Designing an antibody Fv against eukaryotic translation initiation factor 1

The binder covers a patch of helices and adjoining loops on eukaryotic translation initiation factor 1, where charged side chains mix with hydrophobic ones. All structures and outcomes here come from computation, and none from measurement.

Target: MSAIQNLHSFDPFADASKGDDLLPAGTEDYIHIRIQQRNGRKTLTTVQGIADDYDKKKLVKAFKKKFACNGTVIEHPEYGEVIQLQGDQRKNICQFLVEIGLAKDDQLKVHGF

Starting design: VH: DVQLQESGPSLVKPSQTLSLTCSVTGDSSSFEAWSWIRKFPGNRLEYMGYVNYKGKTGYNPSLKSRISITRDTSKNQYYLDLNSVTTEDTATYYCANLSGDYWGQGTLVTVSA VL: DIVLTQSPATLSVTPGNSVSLSCRASQSVGDVLHWYQQKSHESPRLLIKYADMLQSGIPSRFSGSGSGTDFTLSINSVETEDFGMYFCQQDYSSVVTFGGGTKLEIK

A model of the two together, with the target as the first chain:
């Protein structure tokens, strides 16, 4: 319960302005994968841009099982449904999305440190 | 413990449609994507396309006007249709999961008058 | 399309010696380069994913390296069961491509 609540109380986009890594509407054909450090202790990974006809709650369930991590779907005012996962899951997410044929590597944009 | 088997005709006449079936048995993930690959005489491999768990497809652009990959998830079967074949379509045809861990035995299809 | 050029086309080797097979991409594919083995009358067998990730059940004498455009498959102390065709594959882009293959044969 508490780990999931922490995911809801944090905006993973707060430090990333609408700058270099965010494209204007209509030019975004990437799935954006970001990491964010929260309070200096826990890392979060966010996944933005998965098409709306995919069930993101089912995807999060699969991620949690396969990566042994916590996760949730959040609603972002600008980006819509965004997947949040506990830890640095950038590589795991990329491989899974490619393996299931949801994306190719050149459709994934990985941000951050 | 996933097994794939290609089936269909071994001889097709030019201008006809080549139709093959991939039958998948064993305990595969419901998120799997399935693909078709062919090997020409002279050992050249060509990736033809895939269908993912939502029924979305990705096709080799060189085949895009002639290829269709479909599925029947209730039978766990995946289908290749290649229209308007010529002798240049003579090859061994394989089905595989998208990540490449499981392959069928392959089926030789000859296109000749 | 991203063209993968494999060299040499044929490599003759005495069992027990080590070899390296080359795959060069026409543009960067990052590390998204995979290696397959195909013996006569068999289906392709995945050896290595993402340039250097040895797959389960593949002997440790196989290894991979490289990134960007230049990739190498190495076989330390070739065994008689290793003879056959070797293909590299990129699926970095939506148009998946294979290299032309290297035939590994007994000297």
């Amino acid at each position: 319960m508490s780990a999931i609540q922490n995911l809801h109380s944090f905006d993973p986009f707060a430090d990333a302005s609408k700058g270099d890594d965010l494209l204007p509407a209509g030019t975004e054909d990437y799935i954006h994968i970001r990491i964010q450090q929260r309070n200096g202790r826990k890392t979060l990974t966010t996944v933005q841009g998965i098409a709306d006809d995919y069930d993101k709650k089912k995807l999060v369930k699969a991620f949690k099982k396969k990566f042994a991590c916590n996760g949730t779907v959040i609603e972002h005012p600008e980006y819509g449904e965004v997947i949040q996962l506990q830890g640095d899951q950038r590589k795991n997410i990329c491989q899974f999305l490619v393996e299931i044929g949801l994306a190719k590597d050149d459709q994934l944009k990985v941000h951050g440190f | 413990d996933v097994q794939l088997q290609e089936s269909g005709p071994s001889l097709v006449k030019p201008s006809q449609t080549l139709s093959l079936t991939c039958s998948v048995t064993g305990d595969s993930s419901s998120f799997e994507a399935w693909s078709w690959i062919r090997k020409f005489p002279g050992n050249r491999l060509e990736y033809m396309g895939y269908v993912n768990y939502k029924g979305k497809t990705g096709y080799n652009p060189s085949l895009k006007s002639r290829i269709s990959i479909t599925r029947d998830t209730s039978k766990n079967q995946y289908y290749l249709d290649l229209n308007s074949v010529t002798t240049e379509d003579t090859a061994t045809y394989y089905c595989a999961n998208l990540s490449g861990d499981y392959w069928g035995q392959g089926t030789l299809v000859t296109v000749s008058a | 399309d991203i063209v993968l050029t494999q060299s040499p086309a044929t490599l003759s080797v005495t069992p027990g010696n080590s070899v390296s097979l080359s795959c060069r991409a026409s543009q960067s594919v990052g590390d998204v380069l995979h290696w397959y083995q195909q013996k006569s009358h068999e289906s392709p067998r995945l050896l290595i994913k993402y340039a250097d990730m040895l797959q389960s059940g593949i002997p440790s004498r196989f290894s991979g390296s490289g990134s960007g455009t230049d990739f190498t498959l190495s076989i330390n102390s070739v065994e008689t069961e290793d003879f056959g065709m070797y293909f590299c594959q990129q699926d970095y882009s939506s148009v998946v491509t294979f290299g032309g293959g290297t035939k590994l044969e007994i000297k």

H: and L: mark the binder's heavy and light chains, and unprefixed residues belong to the target. Numbering is sequential along each chain. Each mutant is made from, and compared with, the best design so far.

1. Q: Could H:Lys56 to Asn with L:Ser94 to Asp weaken the interaction? A: Yes, a large weakening is predicted, with no reliable pose. H:Lys56 forms a salt bridge with Asp53 and rests on Tyr54, and neutral Asn cannot replace that charge. L:Ser94 grazes Lys104 and Asp106, so a new acid there might also meet repulsion.

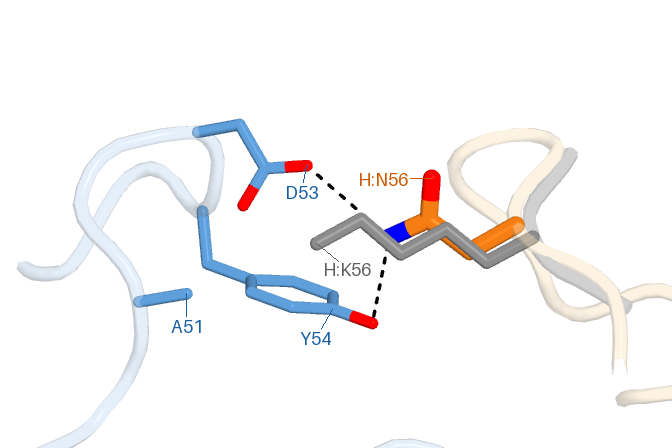
H:Lys56 to Asn near Asp53 and Tyr54, with the old side chain gray, the new orange and target residues blue. Each close-up shows one of several predicted models, with close polar atoms joined by dashes; the description keeps to bonds found in a majority of the models.

2. Q: Assume H:Asn52 to Gly and L:Ser94 to Thr are introduced. Is binding predicted to drop? A: Yes, steeply, and the complex cannot be modelled with confidence. H:Asn52 hydrogen-bonds to Tyr54 and the Gly101 backbone. Gly has no side chain to do this, which seems costlier than enlarging the peripheral L:Ser94.

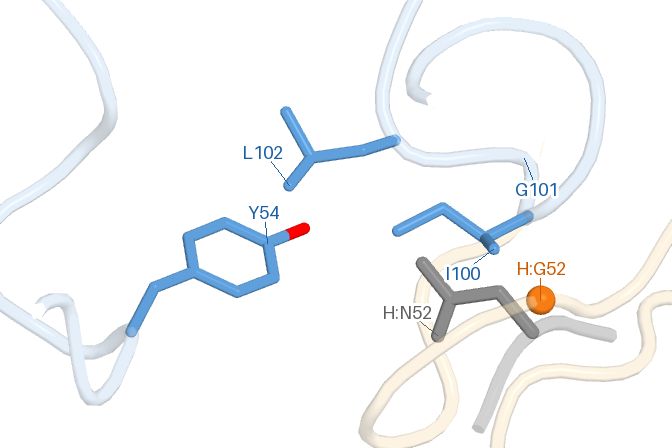
H:Asn52 to Gly near Tyr54 and Gly101.

3. Q: Is H:Tyr53 to Lys with H:Asp101 to Glu deleterious to binding? A: Yes, severely so in the prediction, and the pose becomes uncertain. H:Tyr53 lies against Tyr54 and Ile100, a hydrophobic surface that probably suits a ring better than a charge. H:Asp101 has no steady target contact.

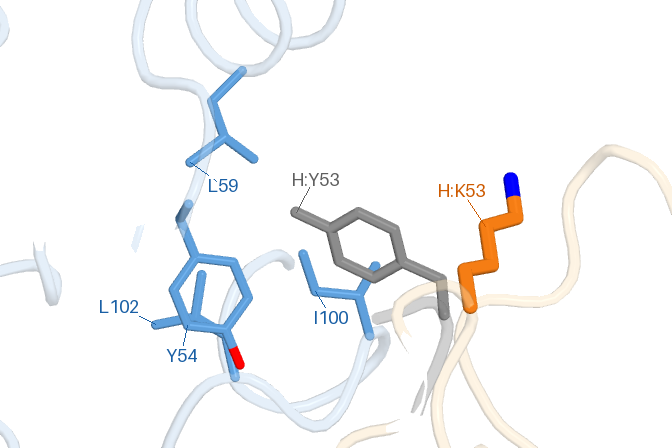
H:Tyr53 to Lys near Tyr54 and Ile100, laid onto the earlier pose.

4. Q: Could H:Asn52 to Lys with H:Leu98 to Arg weaken the interaction? A: Yes, it likely weakens it greatly, and no dependable pose emerges. Long, charged side chains replace both the hydrogen-bonding Asn and a Leu that skims Val98 through Gly101 and Lys104. Either could crowd the interface.

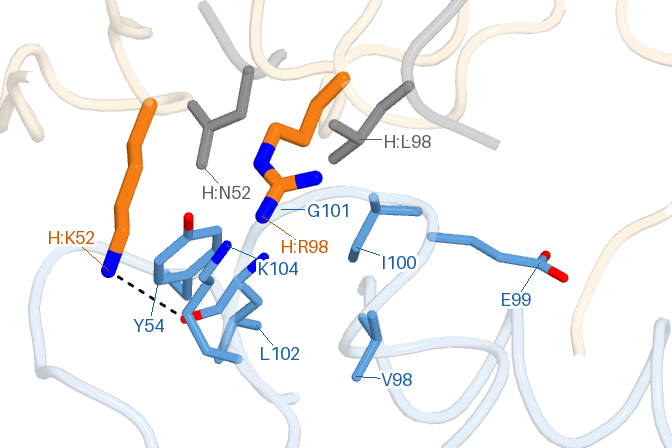
H:Asn52 to Lys and H:Leu98 to Arg near Tyr54, Gly101 and Lys104.

5. Q: Assume H:Tyr53 to Pro and L:Tyr50 to Arg are introduced. Is binding predicted to drop? A: Yes, sharply, leaving the placement in doubt. Pro removes the ring against Tyr54 and Ile100 and may distort the CDR-H2 loop. Arg replaces another ring, which sits on Gln95.

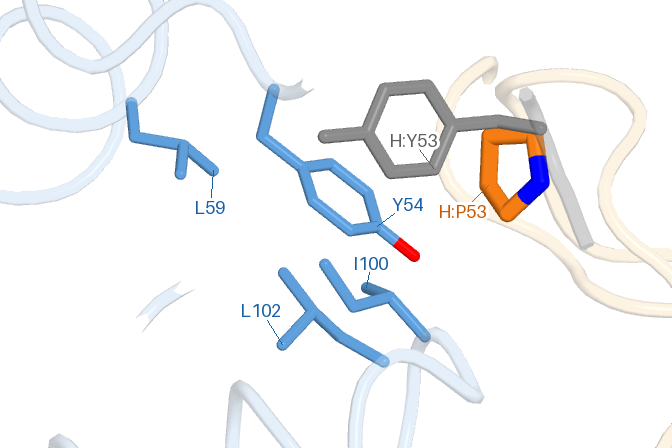
H:Tyr53 to Pro near Tyr54 and Ile100.

6. Q: Is H:Tyr53 to Asn with L:Val96 to Ile deleterious? A: Yes, a heavy loss is predicted, without a trustworthy pose. L:Val96 only brushes Lys104 and Ile is a modest change, so suspicion falls on losing the H:Tyr53 ring.

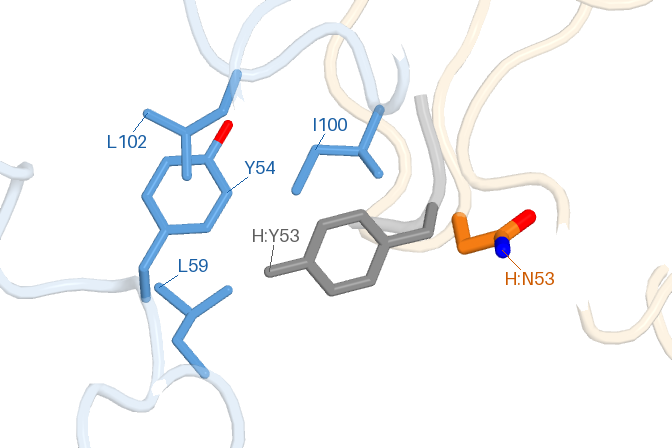
H:Tyr53 to Asn near Tyr54 and Ile100, laid onto the earlier pose.

7. Q: Could H:Leu98 to Glu with L:Tyr50 to Phe weaken the interaction? A: Yes, it is expected to be far weaker, with no settled pose. Phe keeps a ring available for Gln95, whereas Glu brings an acid near Glu99 and hydrophobic residues, making it the likelier cause.

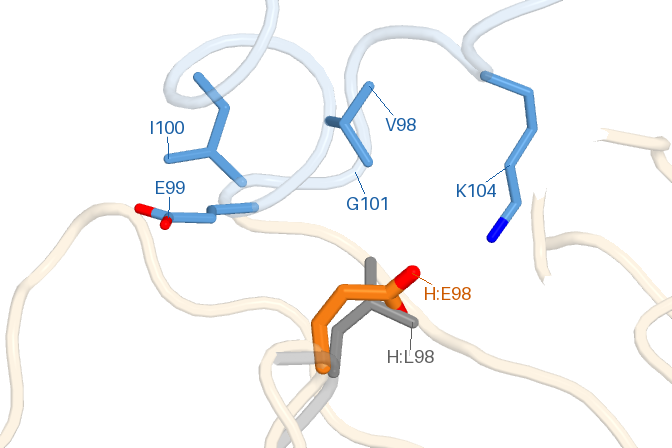
H:Leu98 to Glu near Glu99 and Ile100, laid onto the earlier pose.

8. Q: Assume H:Lys54 to Tyr and L:Tyr92 to Asn are introduced. Is binding predicted to drop? A: Yes, it is predicted to drop. H:Tyr54 keeps the hydrogen bond to the Asp53 backbone and lies against Asp53 and Tyr54. In CDR-L3, Asn retains the backbone bond to Asp106 but loses the one to Asp105, along with packing on both. L:Tyr50 also leaves Gln95, so the cost appears to lie with the light chain.

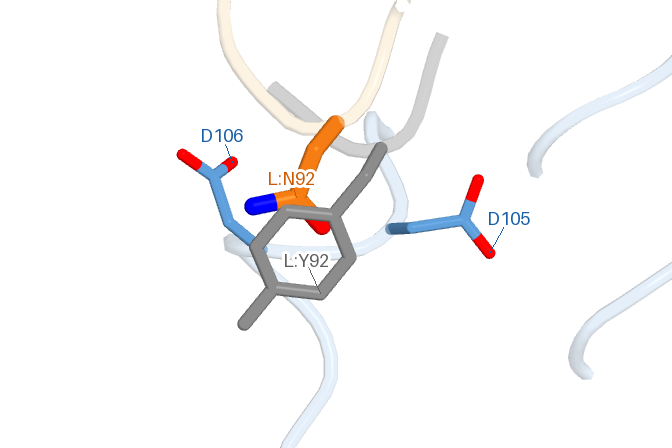
L:Tyr92 to Asn near Asp105 and Asp106.

9. Q: Is H:Ser30 to Glu with L:Val32 to Ser deleterious? A: No, it is predicted to be advantageous. H:Ser30 has no steady contact, but Glu reaches Lys58 for a salt bridge. L:Val32 merely leans on Asp105, while Ser hydrogen-bonds to it. Either new pairing could explain the gain, and both swaps are carried forward.

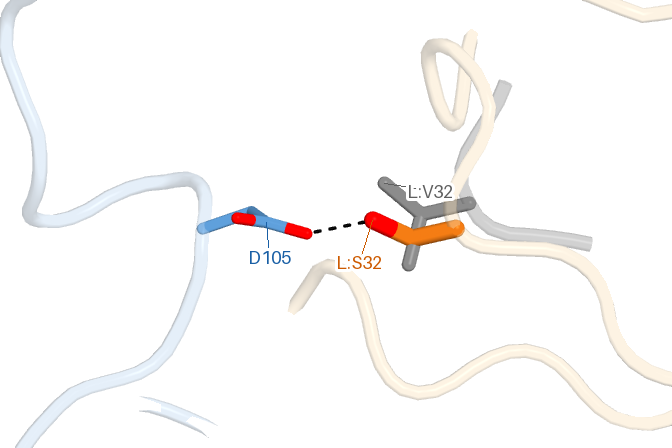
L:Val32 to Ser beside Asp105.

10. Q: Could H:Asn52 to Ala with L:Asp31 to Ser weaken the interaction? A: Yes, a large loss is predicted. Ala gives up the hydrogen bonds to Tyr54 and Gly101 and just grazes Ile100. The pose shifts, and H:Lys54 loses its packing on Tyr54 and L:Tyr92 its bond to Asp106. Neither residue at L:31 makes steady contact, suggesting that H:Asn52 anchors the pose.

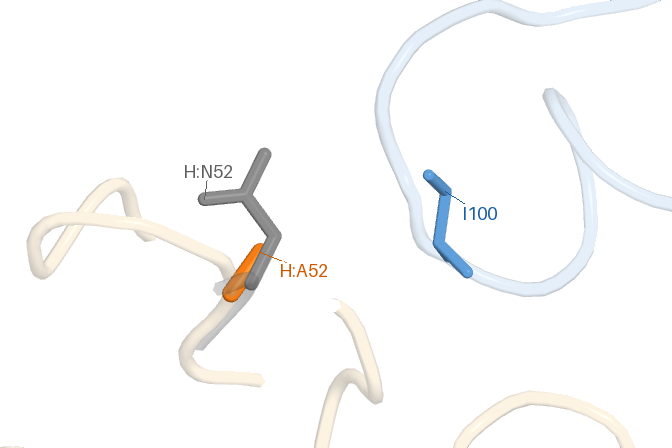
H:Asn52 to Ala near Ile100, with the old binder laid onto the new pose.

11. Q: Assume H:Tyr50 to Thr and L:Ser93 to Tyr are introduced. Is binding predicted to drop? A: Yes, a long way, and no convincing pose remains. H:Tyr50 covers Gly101, which shorter Thr may not reach. A ring at L:93 could also crowd Lys104 and Asp106, which Ser touches lightly.

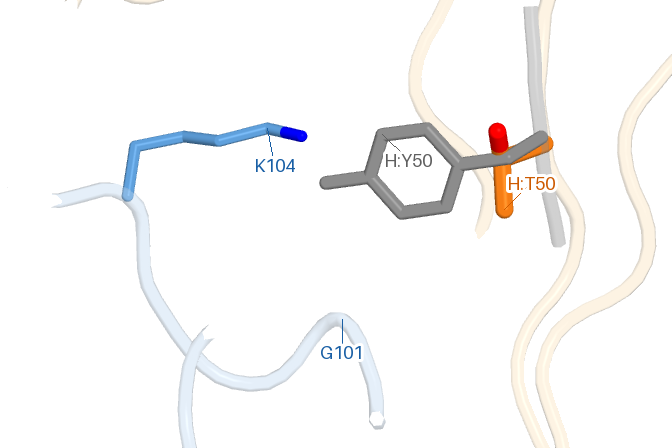
H:Tyr50 to Thr near Gly101 and Lys104, laid onto the earlier pose.

12. Q: Is L:Ser32 to Asp with L:Tyr50 to Arg deleterious? A: No, it is predicted to be about neutral, and is not kept. Arg stays on Gln95 and adds a salt bridge to Asp105. However, L:Asp32 trades a hydrogen bond for packing against that like-charged residue, while L:Asp31 approaches it and L:Asp91 withdraws. Attraction and repulsion may cancel.

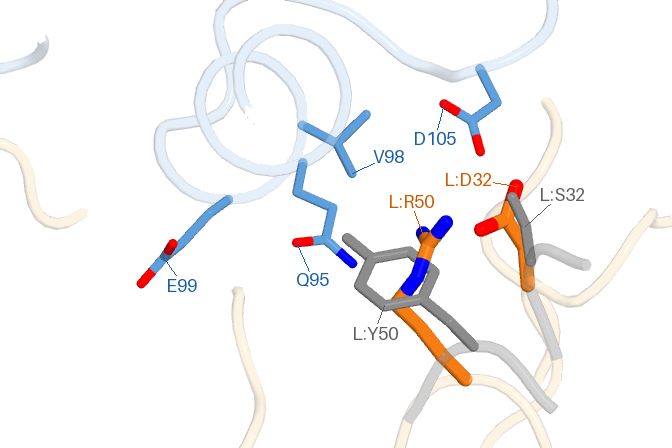
L:Tyr50 to Arg and L:Ser32 to Asp near Gln95 and Asp105.

13. Q: Could H:Lys54 to Ile with L:Val96 to Thr weaken the interaction? A: Unlikely; it is predicted to strengthen it, and both swaps are kept. Ile loses the hydrogen bond to the Asp53 backbone but fits against Asp53 as well as Tyr54. Thr, like Val, only brushes Lys104. Better packing is a plausible reason, though neither swap is tested alone.

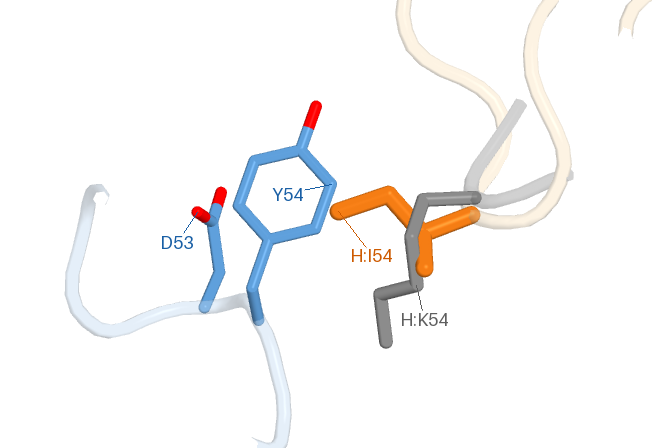
H:Lys54 to Ile beside Asp53 and Tyr54.

14. Q: Assume H:Phe31 to Ile and H:Lys56 to Val are introduced. Is binding predicted to drop? A: Yes, by a wide margin. H:Phe31 spans Lys58, Leu59, Ala62 and Ile100, whereas Ile reaches only Lys58 and Ile100. Val loses the Asp53 salt bridge and scarcely meets Tyr54. A new hydrogen bond from L:Thr96 to Lys104 apparently cannot compensate.

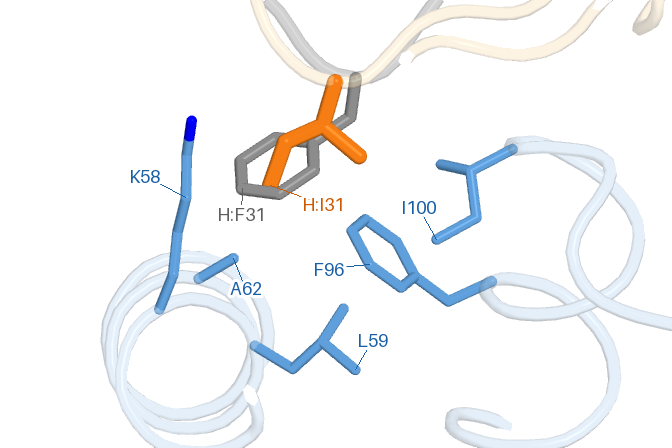
H:Phe31 to Ile near Lys58, Leu59, Ala62 and Ile100.

15. Q: Is H:Tyr53 to Lys with L:Lys49 to Arg deleterious? A: Yes, it is predicted to be very damaging, and the pose is unreliable. Framework residue L:Lys49 pairs with Glu99, and Arg preserves its charge. Removing the ring that rests on Tyr54 is the more probable cause, in line with the other H:Tyr53 mutants.

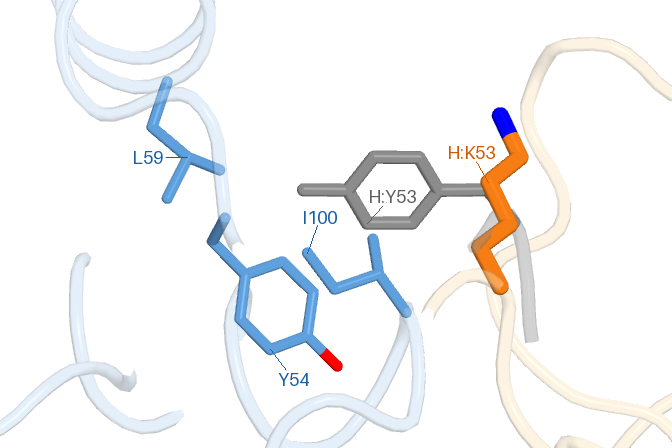
H:Tyr53 to Lys near Tyr54 and Ile100.

16. Q: Could L:Tyr50 to His with L:Tyr92 to Leu weaken the interaction? A: Unlikely; predicted binding stays similar, and the swaps are not adopted. Leu preserves the backbone bonds and packing with Asp105 and Asp106, unlike the earlier Asn, so a ring seems optional here. His loses steady contact with Gln95. Elsewhere, H:Lys56 gains packing on Asp53 and L:Asp31 nears the like-charged Asp105.

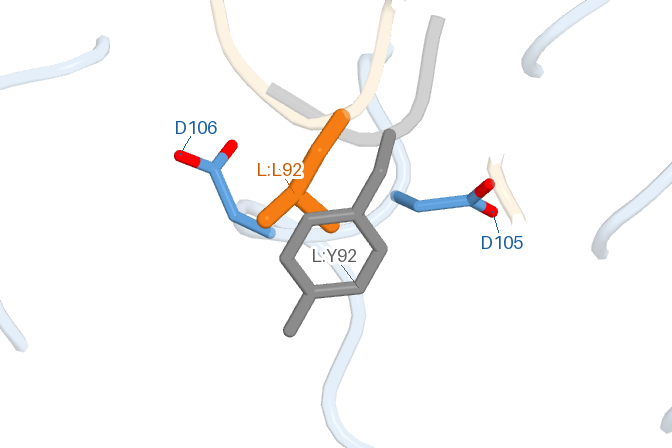
L:Tyr92 to Leu beside Asp105 and Asp106.

17. Q: Assume H:Leu98 to Trp and L:Asp91 to Glu are introduced. Is binding predicted to drop? A: Yes, greatly. Trp goes beyond Leu's light touch, hydrogen-bonding to the Val98 backbone and pressing on Glu99, Gly101 and Lys104, while H:Ser99 loses contact with Glu99. L:Glu91 only skims Lys104 and Asp105, where Asp sits close to the latter's like charge. These contacts do not explain so large a loss.

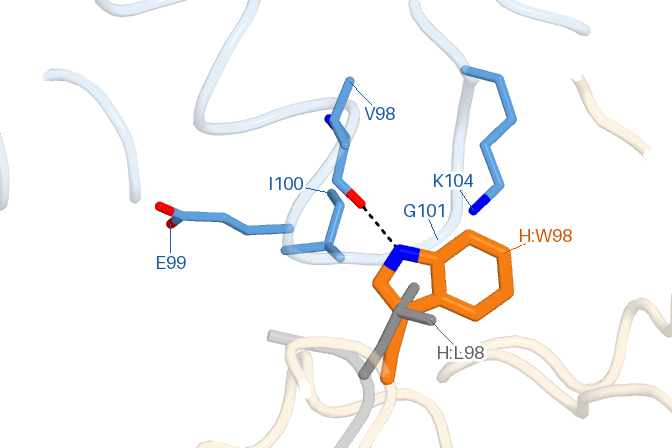
H:Leu98 to Trp near Val98, Glu99, Gly101 and Lys104.

The overall best design is mutant 13, which carries H:Glu30, H:Ile54, L:Ser32 and L:Thr96. It has a confidently modelled interface and is predicted to bind far better than the start.

Final design: VH: DVQLQESGPSLVKPSQTLSLTCSVTGDSSEFEAWSWIRKFPGNRLEYMGYVNYIGKTGYNPSLKSRISITRDTSKNQYYLDLNSVTTEDTATYYCANLSGDYWGQGTLVTVSA VL: DIVLTQSPATLSVTPGNSVSLSCRASQSVGDSLHWYQQKSHESPRLLIKYADMLQSGIPSRFSGSGSGTDFTLSINSVETEDFGMYFCQQDYSSVTTFGGGTKLEIK

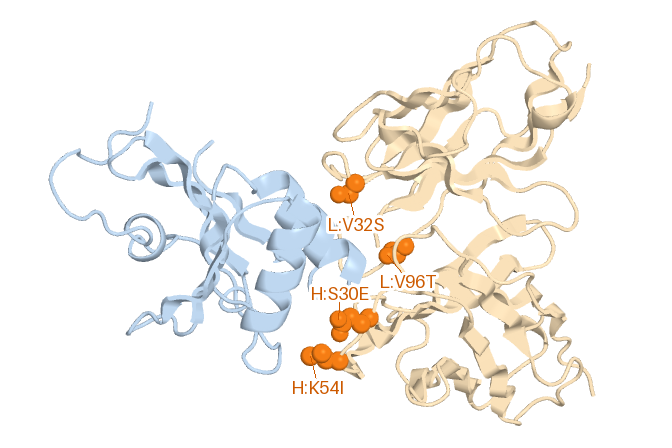
The final complex, with the target pale blue, the binder pale orange and changed side chains as orange spheres.

What does this target want? Since the swaps come in pairs, each position's role is an inference. The predictions favor aromatic rings at H:31 over Leu59, Ala62 and Ile100, at H:53 against Tyr54, and at H:50 over Gly101. They favor Asn at H:52 for its hydrogen bonds, hydrophobic Ile at H:54, and a large side chain such as Tyr or Leu at L:92, where the backbone meets Asp105 and Asp106.

The target's charges are best met with complementary partners: H:Glu30 for Lys58, H:Lys56 for Asp53, L:Lys49 for Glu99 and the hydroxyl of L:Ser32 for Asp105. L:50 appears more forgiving. The predictions advise against replacing H:Asn52 or H:Tyr53, shrinking H:Phe31 or H:Tyr50, removing the charge at H:56, or putting a charged or bulkier residue in place of H:Leu98.